The target is the nucleoid-associated protein Tph_c29000, from the Terrabacteria group: MGFGNMQKMMKQVQKMQAEMARVQQELGDIHVEGSAGGGAVRVVSNCHQEIQEVKIDPAAIDPDDPSLLEDLVLTAVNEALKNARARASEELEKVTGGIKIPGLF

Our starting design is a 90-residue minibinder: SAEEEVRRLREILEKLERAKTPEEVKRILDELRGVVERVARELPEDDARQLLGAFEETRRKLLEALKKTLEMAIKLSMIFVKVVINYIDN

A model of the two together, with the target as the first chain:
């Protein structure tokens, strides 16, 4: 085994770091949604899995049964987070497919 | 030996693909640091400094990404490891 060109390696690392920094920033601006109860509860997350908005249709609120609303919110939040992970994976595949490492693949 | 360190890097890649938690990724990055430090000992001083610096800067960015998206941190770590393997092998 030999060691390759350090300057070429440093360029590859710098390109990787720049592309991943751009993707990191972009993911924070991409929004996804989860919902439950036929849209009675809607949750928006970004692709950093930071919840941005929770919107509840007042018609879906039953003061005598708060557990129904709790279940709807839980469902909508989990769906939003699942969609955030799926979208982030999709965006990462677009970028990592463009980062080429000569001689490795 | 360089051959042994490449084997360890390939094991690190497999561990990263299976990682499910931030704690697992942090532990794997500690293993990676060990390998990078051993490889650096085989290099001229200027090259060793550049490799170690690249790793530490990448590690800092990995940990920052880990706060936001686990999947991004895993993919970034894997790309860095593949770059190091390619450097050792060529």

The site is largely nonpolar and rich in methionine. It runs from the target's F3, in an N-terminal loop, along a helix bearing M6, M9, V13, M16 and M20, to L92 and the C-terminal tail, with polar contacts at Q17, H48 and E50. The binder covers it mainly with helices 3 and 4.

Every structure and change in binding here is predicted, not measured. We compare each variant with the parent, meaning the best design so far.

## Variant 1: E57->N

We begin in binder helix 3 with E57->N, which is predicted to leave binding about the same. The glutamate only grazes target Q17, whereas the asparagine hydrogen-bonds to it. Such a bond may gain little because water can satisfy the same groups.

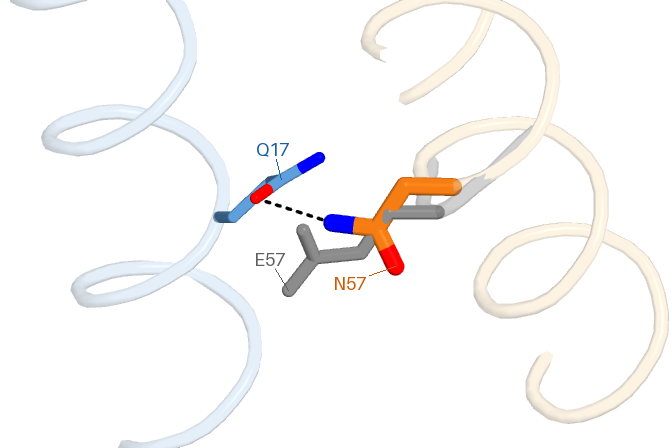
E57->N, with the old side chain in gray, the new one in orange and target Q17 in blue. Here and below, any dashes link polar atoms that lie close in one sampled model; the discussion ignores those that don't recur across predictions.

## Variant 2: N86->E

For N86->E, in helix 4, the predicted effect is neutral. The asparagine rests against target I101 and hydrogen-bonds to the backbone of P102, while the glutamate just brushes target Q12. Those original contacts seem dispensable, at least when the replacement is polar.

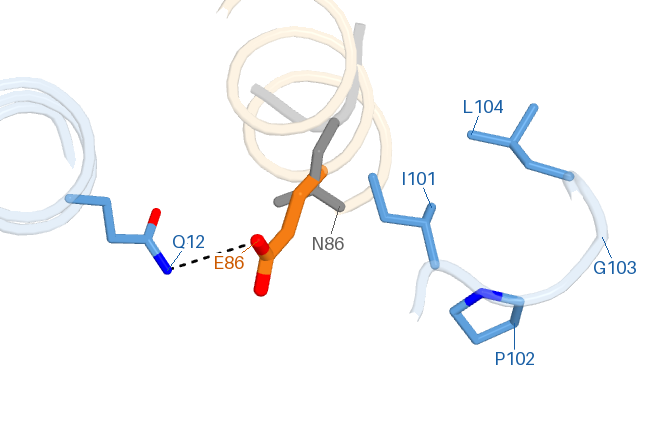
N86->E beside target Q12, I101 and P102.

## Variant 3: K68->M and E71->R

Together, K68->M and E71->R make little difference to predicted binding. Methionine keeps the contact with target H48 but gives up the salt bridge to E50. Arginine trades packing against target L92 for a hydrogen bond to S89. Gains and losses may cancel, or each may be small.

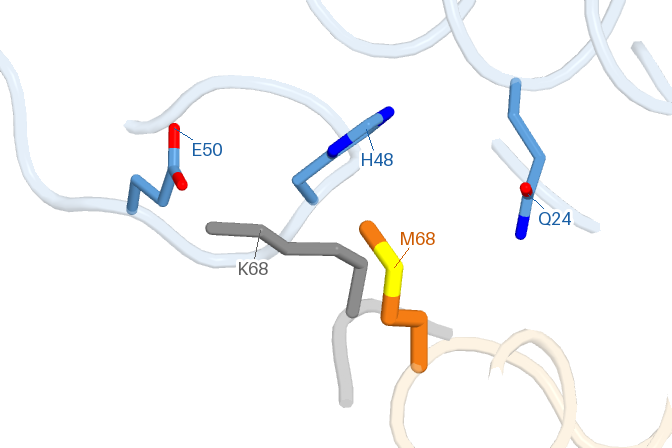
K68->M with target Q24, H48 and E50.

## Variant 4: N86->M

The replacement N86->M is predicted to destabilize the complex. No reliable model emerges, so we cannot say what becomes of the contacts with the target's tail. Since glutamate is tolerated here, a reasonable inference is that this position prefers a polar side chain.

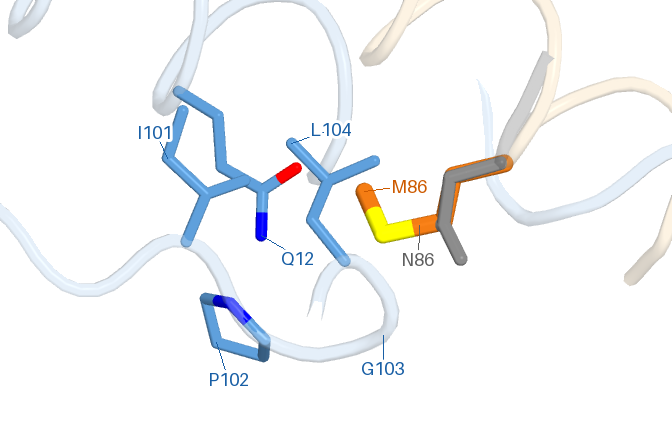
N86->M with target Q12 and residues I101 to L104.

## Variant 5: V6->Y and E57->Y

Introducing two tyrosines, V6->Y in helix 1 and E57->Y in helix 3, has a negative predicted effect. In the parent, the valine touches target M1 and the glutamate lies near Q17. The rings may be too bulky, but their placement is uncertain and neither is tested alone.

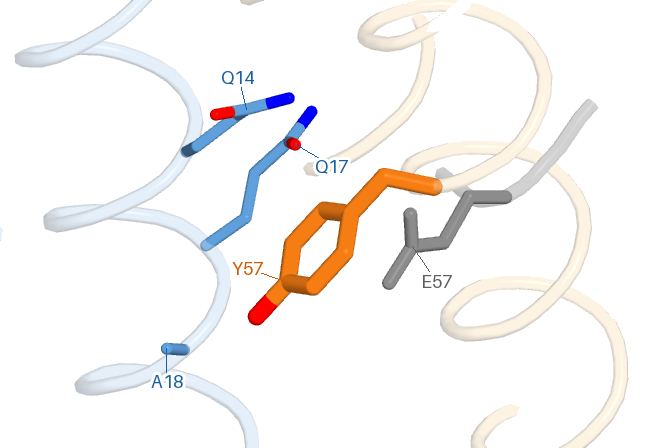
E57->Y with target Q14, Q17 and A18.

## Variant 6: M72->R and N86->Y

Pairing M72->R with N86->Y is predicted to diminish binding, and the binder's position becomes uncertain. In the parent, binder M72 nestles among target M20, V23, Q24 and L92. A charge in that mostly nonpolar setting could be costly, though the tyrosine may contribute too.

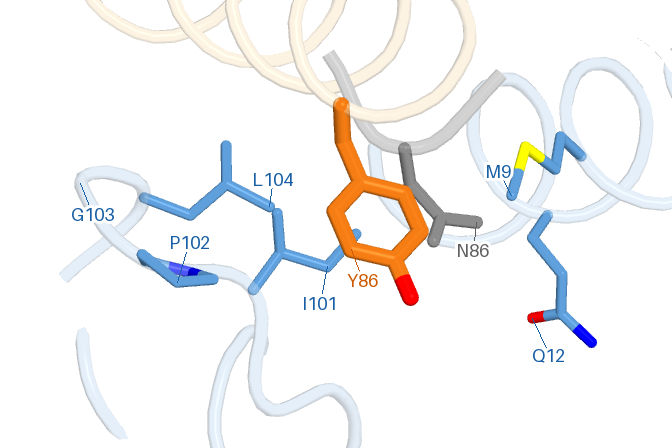
N86->Y with target M9, Q12 and I101 to L104.

## Variant 7: T58->Y

With T58->Y, in helix 3, predicted binding holds steady. The threonine's hydrogen bond to target Q17 gives way to a ring lying against M16, Q17 and M20. Elsewhere, contacts both form and disappear, so the broader local packing may be offset.

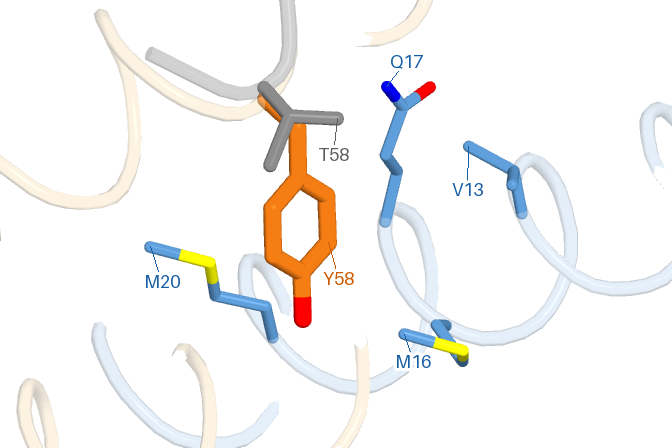
T58->Y among target V13, M16, Q17 and M20.

## Variant 8: K61->T

One helical turn along, K61->T is predicted neither to boost nor to diminish binding. The shorter side chain scarcely reaches target Q17, and binder K68 loses its salt bridge to target E50. As in variant 3, the complex appears to manage without that bridge.

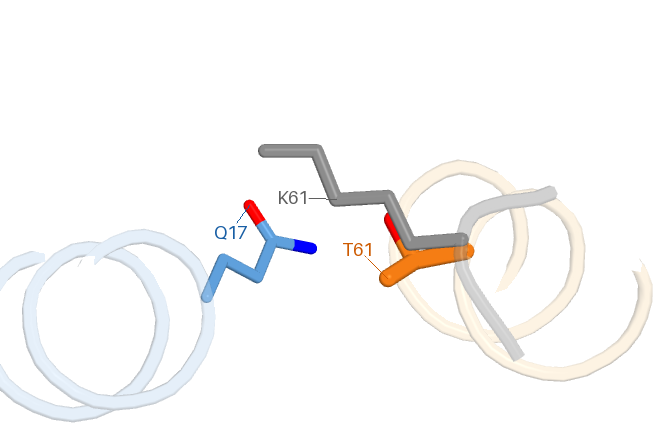
K61->T next to target Q17.

## Variant 9: T58->S and E64->M

The predicted effect of T58->S with E64->M is negative. In the parent, the threonine hydrogen-bonds to target Q17 and the glutamate has only a glancing contact with Q24. Without a trustworthy structure for the variant, the contacts do not explain the loss.

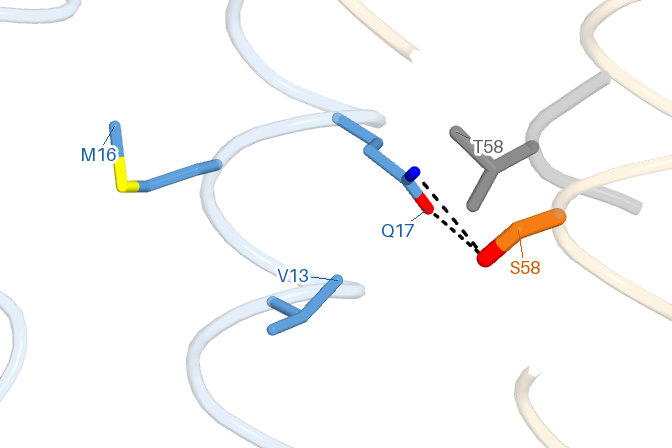
T58->S with target V13, M16 and Q17.

## Variant 10: F80->S and I88->L

In helix 4, F80->S and I88->L together are predicted to destabilize the complex. The parent's phenylalanine covers target V13 and M16, and its isoleucine meets target M1 and F3. Swapping a large ring for a small polar group is the likelier cause, but the replacements are not separated and the new arrangement is unresolved.

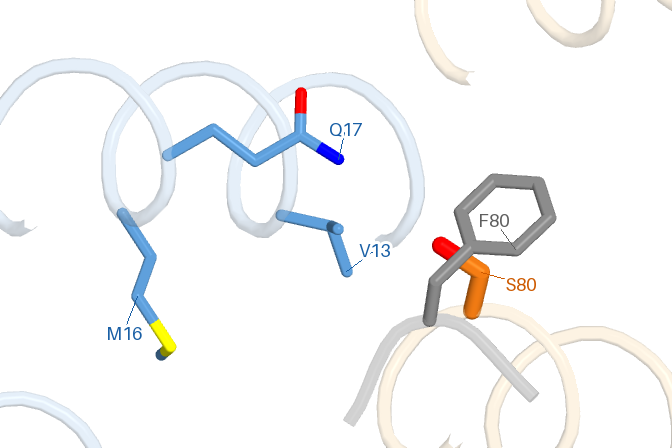
F80->S with target V13, M16 and Q17.

## Variant 11: V83->I

The replacement V83->I, also in helix 4, is predicted to boost binding. Valine touches target M9, Q12 and I101. Isoleucine keeps the first two, lets go of I101 and reaches V13 and M16. Its extra carbon probably fills space against the nonpolar face of the target helix. This variant becomes the parent.

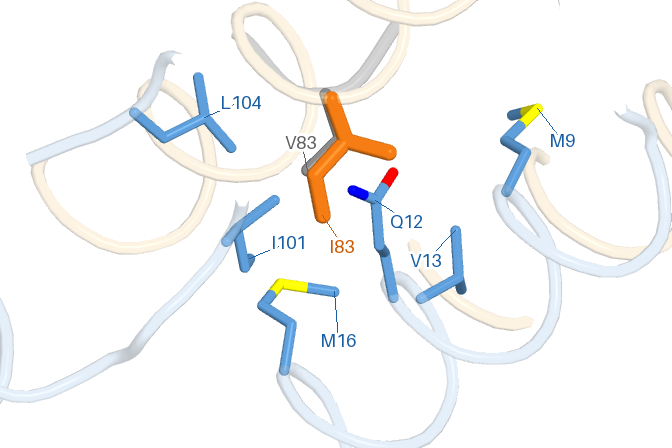
V83->I among target M9, Q12, V13, M16 and I101.

## Variant 12: L43->V and N86->Y

On this parent, L43->V with N86->Y is predicted to diminish binding. The valine, in a binder loop, still meets target F3, and the tyrosine lies against target P102 and G103. However, binder E71 and K75 both lose target L92, and E71 loses a hydrogen bond to target S89. These distant losses may outweigh the new packing.

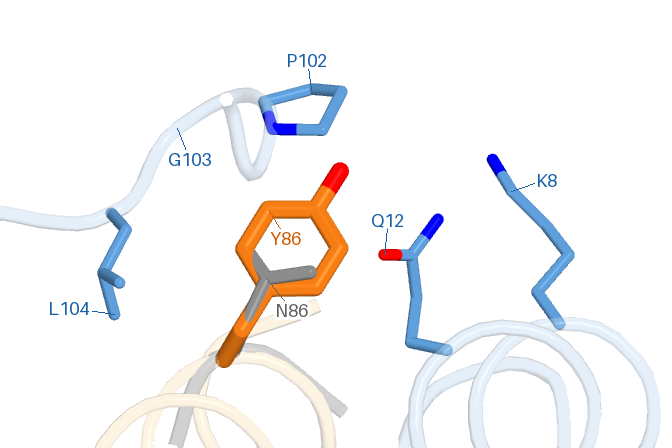
N86->Y near target Q12, P102 and G103.

## Variant 13: I79->W and D89->E

Combining I79->W and D89->E leaves the predicted stability of the complex essentially unchanged. Tryptophan retains target M16 and exchanges T96 for E19, V95 and I99, while the glutamate stays at the fringe. There seems to be room for a large ring, but no evident reward.

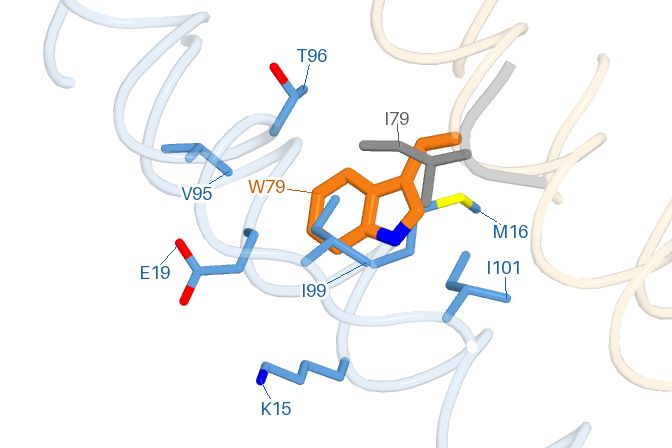
I79->W with target M16, E19, V95, T96 and I99.

## Variant 14: D89->E

Taken alone, D89->E has a neutral predicted effect. Either acid merely skims target M1 and G2. This suggests that the tryptophan in variant 13 is roughly neutral as well.

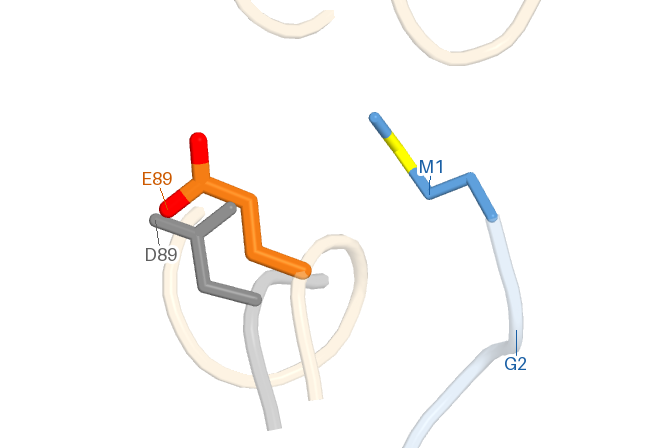
D89->E beside target M1 and G2.

## Variant 15: E42->M and L76->F

Together, E42->M in helix 2 and L76->F in helix 4 are predicted to stabilize the complex greatly. Methionine touches target F3 as the glutamate does, but offers that ring a nonpolar partner. Where the parent's leucine meets only target M20, phenylalanine spans M16, E19, M20 and I99. Binder L62 also reaches target M20, and binder T69 gains a hydrogen bond to target H48.

Better hydrophobic packing is a plausible explanation, although we cannot divide the credit between the replacements. Both are carried forward into the new parent.

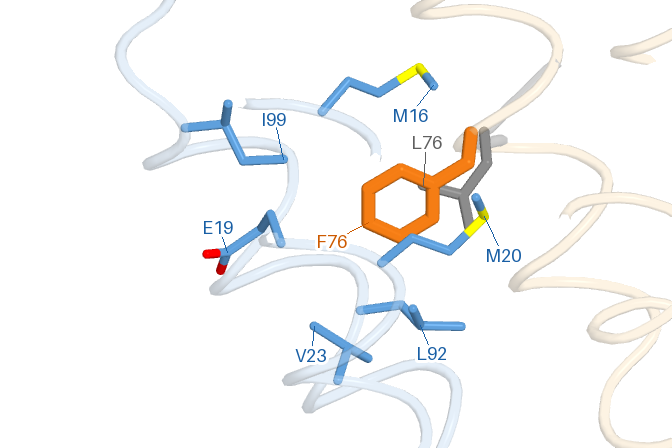
L76->F among target M16, E19, M20 and I99.

## Variant 16: A2->V and T69->Y

For A2->V with T69->Y, the predicted effect is negative. Binder position 2 remains marginal, hardly reaching target F3. The tyrosine, in the loop before helix 4, keeps the hydrogen bond to target H48 and adds packing against H48 and A88. But binder K68 loses target H48, and binder F80 loses target M16, so accommodating the ring may disturb the wider fit.

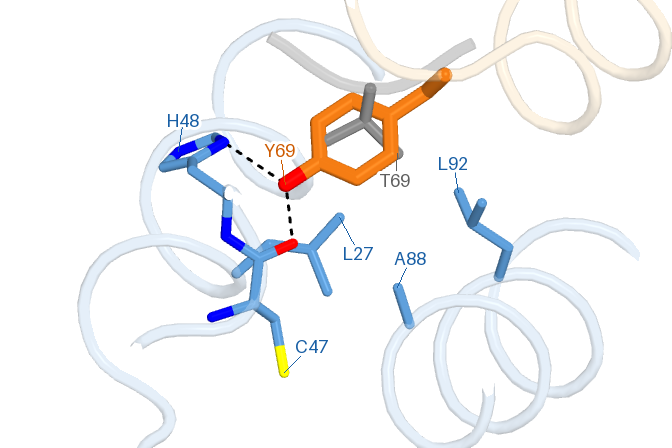
T69->Y with target L27, H48, A88 and L92.

## The design and its lessons

The best design overall is variant 15, which carries E42->M, L76->F and V83->I and is predicted to bind far better than the start: SAEEEVRRLREILEKLERAKTPEEVKRILDELRGVVERVARMLPEDDARQLLGAFEETRRKLLEALKKTLEMAIKFSMIFVKIVINYIDN

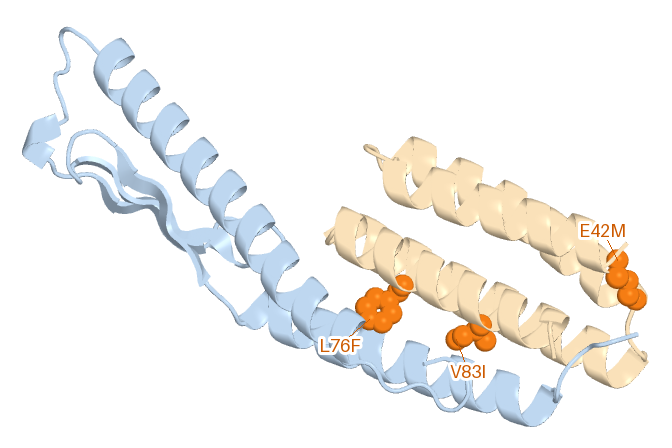
The final complex, with the target in pale blue, the binder in pale orange and the side chains that differ from the start as orange spheres.

So what does this target want? The predictions favor a nonpolar stripe along binder helix 4, facing the target's V13, M16 and M20: methionine at 72, phenylalanine at 76 and 80, and isoleucine at 79 and 83. Of the three retained replacements, only V83->I is shown to help on its own. Around target F3, the favored design places nonpolar M42, L43 and I88, along with Y87, which also makes a backbone hydrogen bond to target G4.

At the edges, the predictions favor keeping modest polar side chains, such as binder T69 and N86, and are largely indifferent to an extra hydrogen bond or a lost salt bridge. They argue against methionine at 86. With less certainty, since these come in pairs, they also argue against a charge at 72, a small polar residue at 80, and tyrosine at 69 or 86.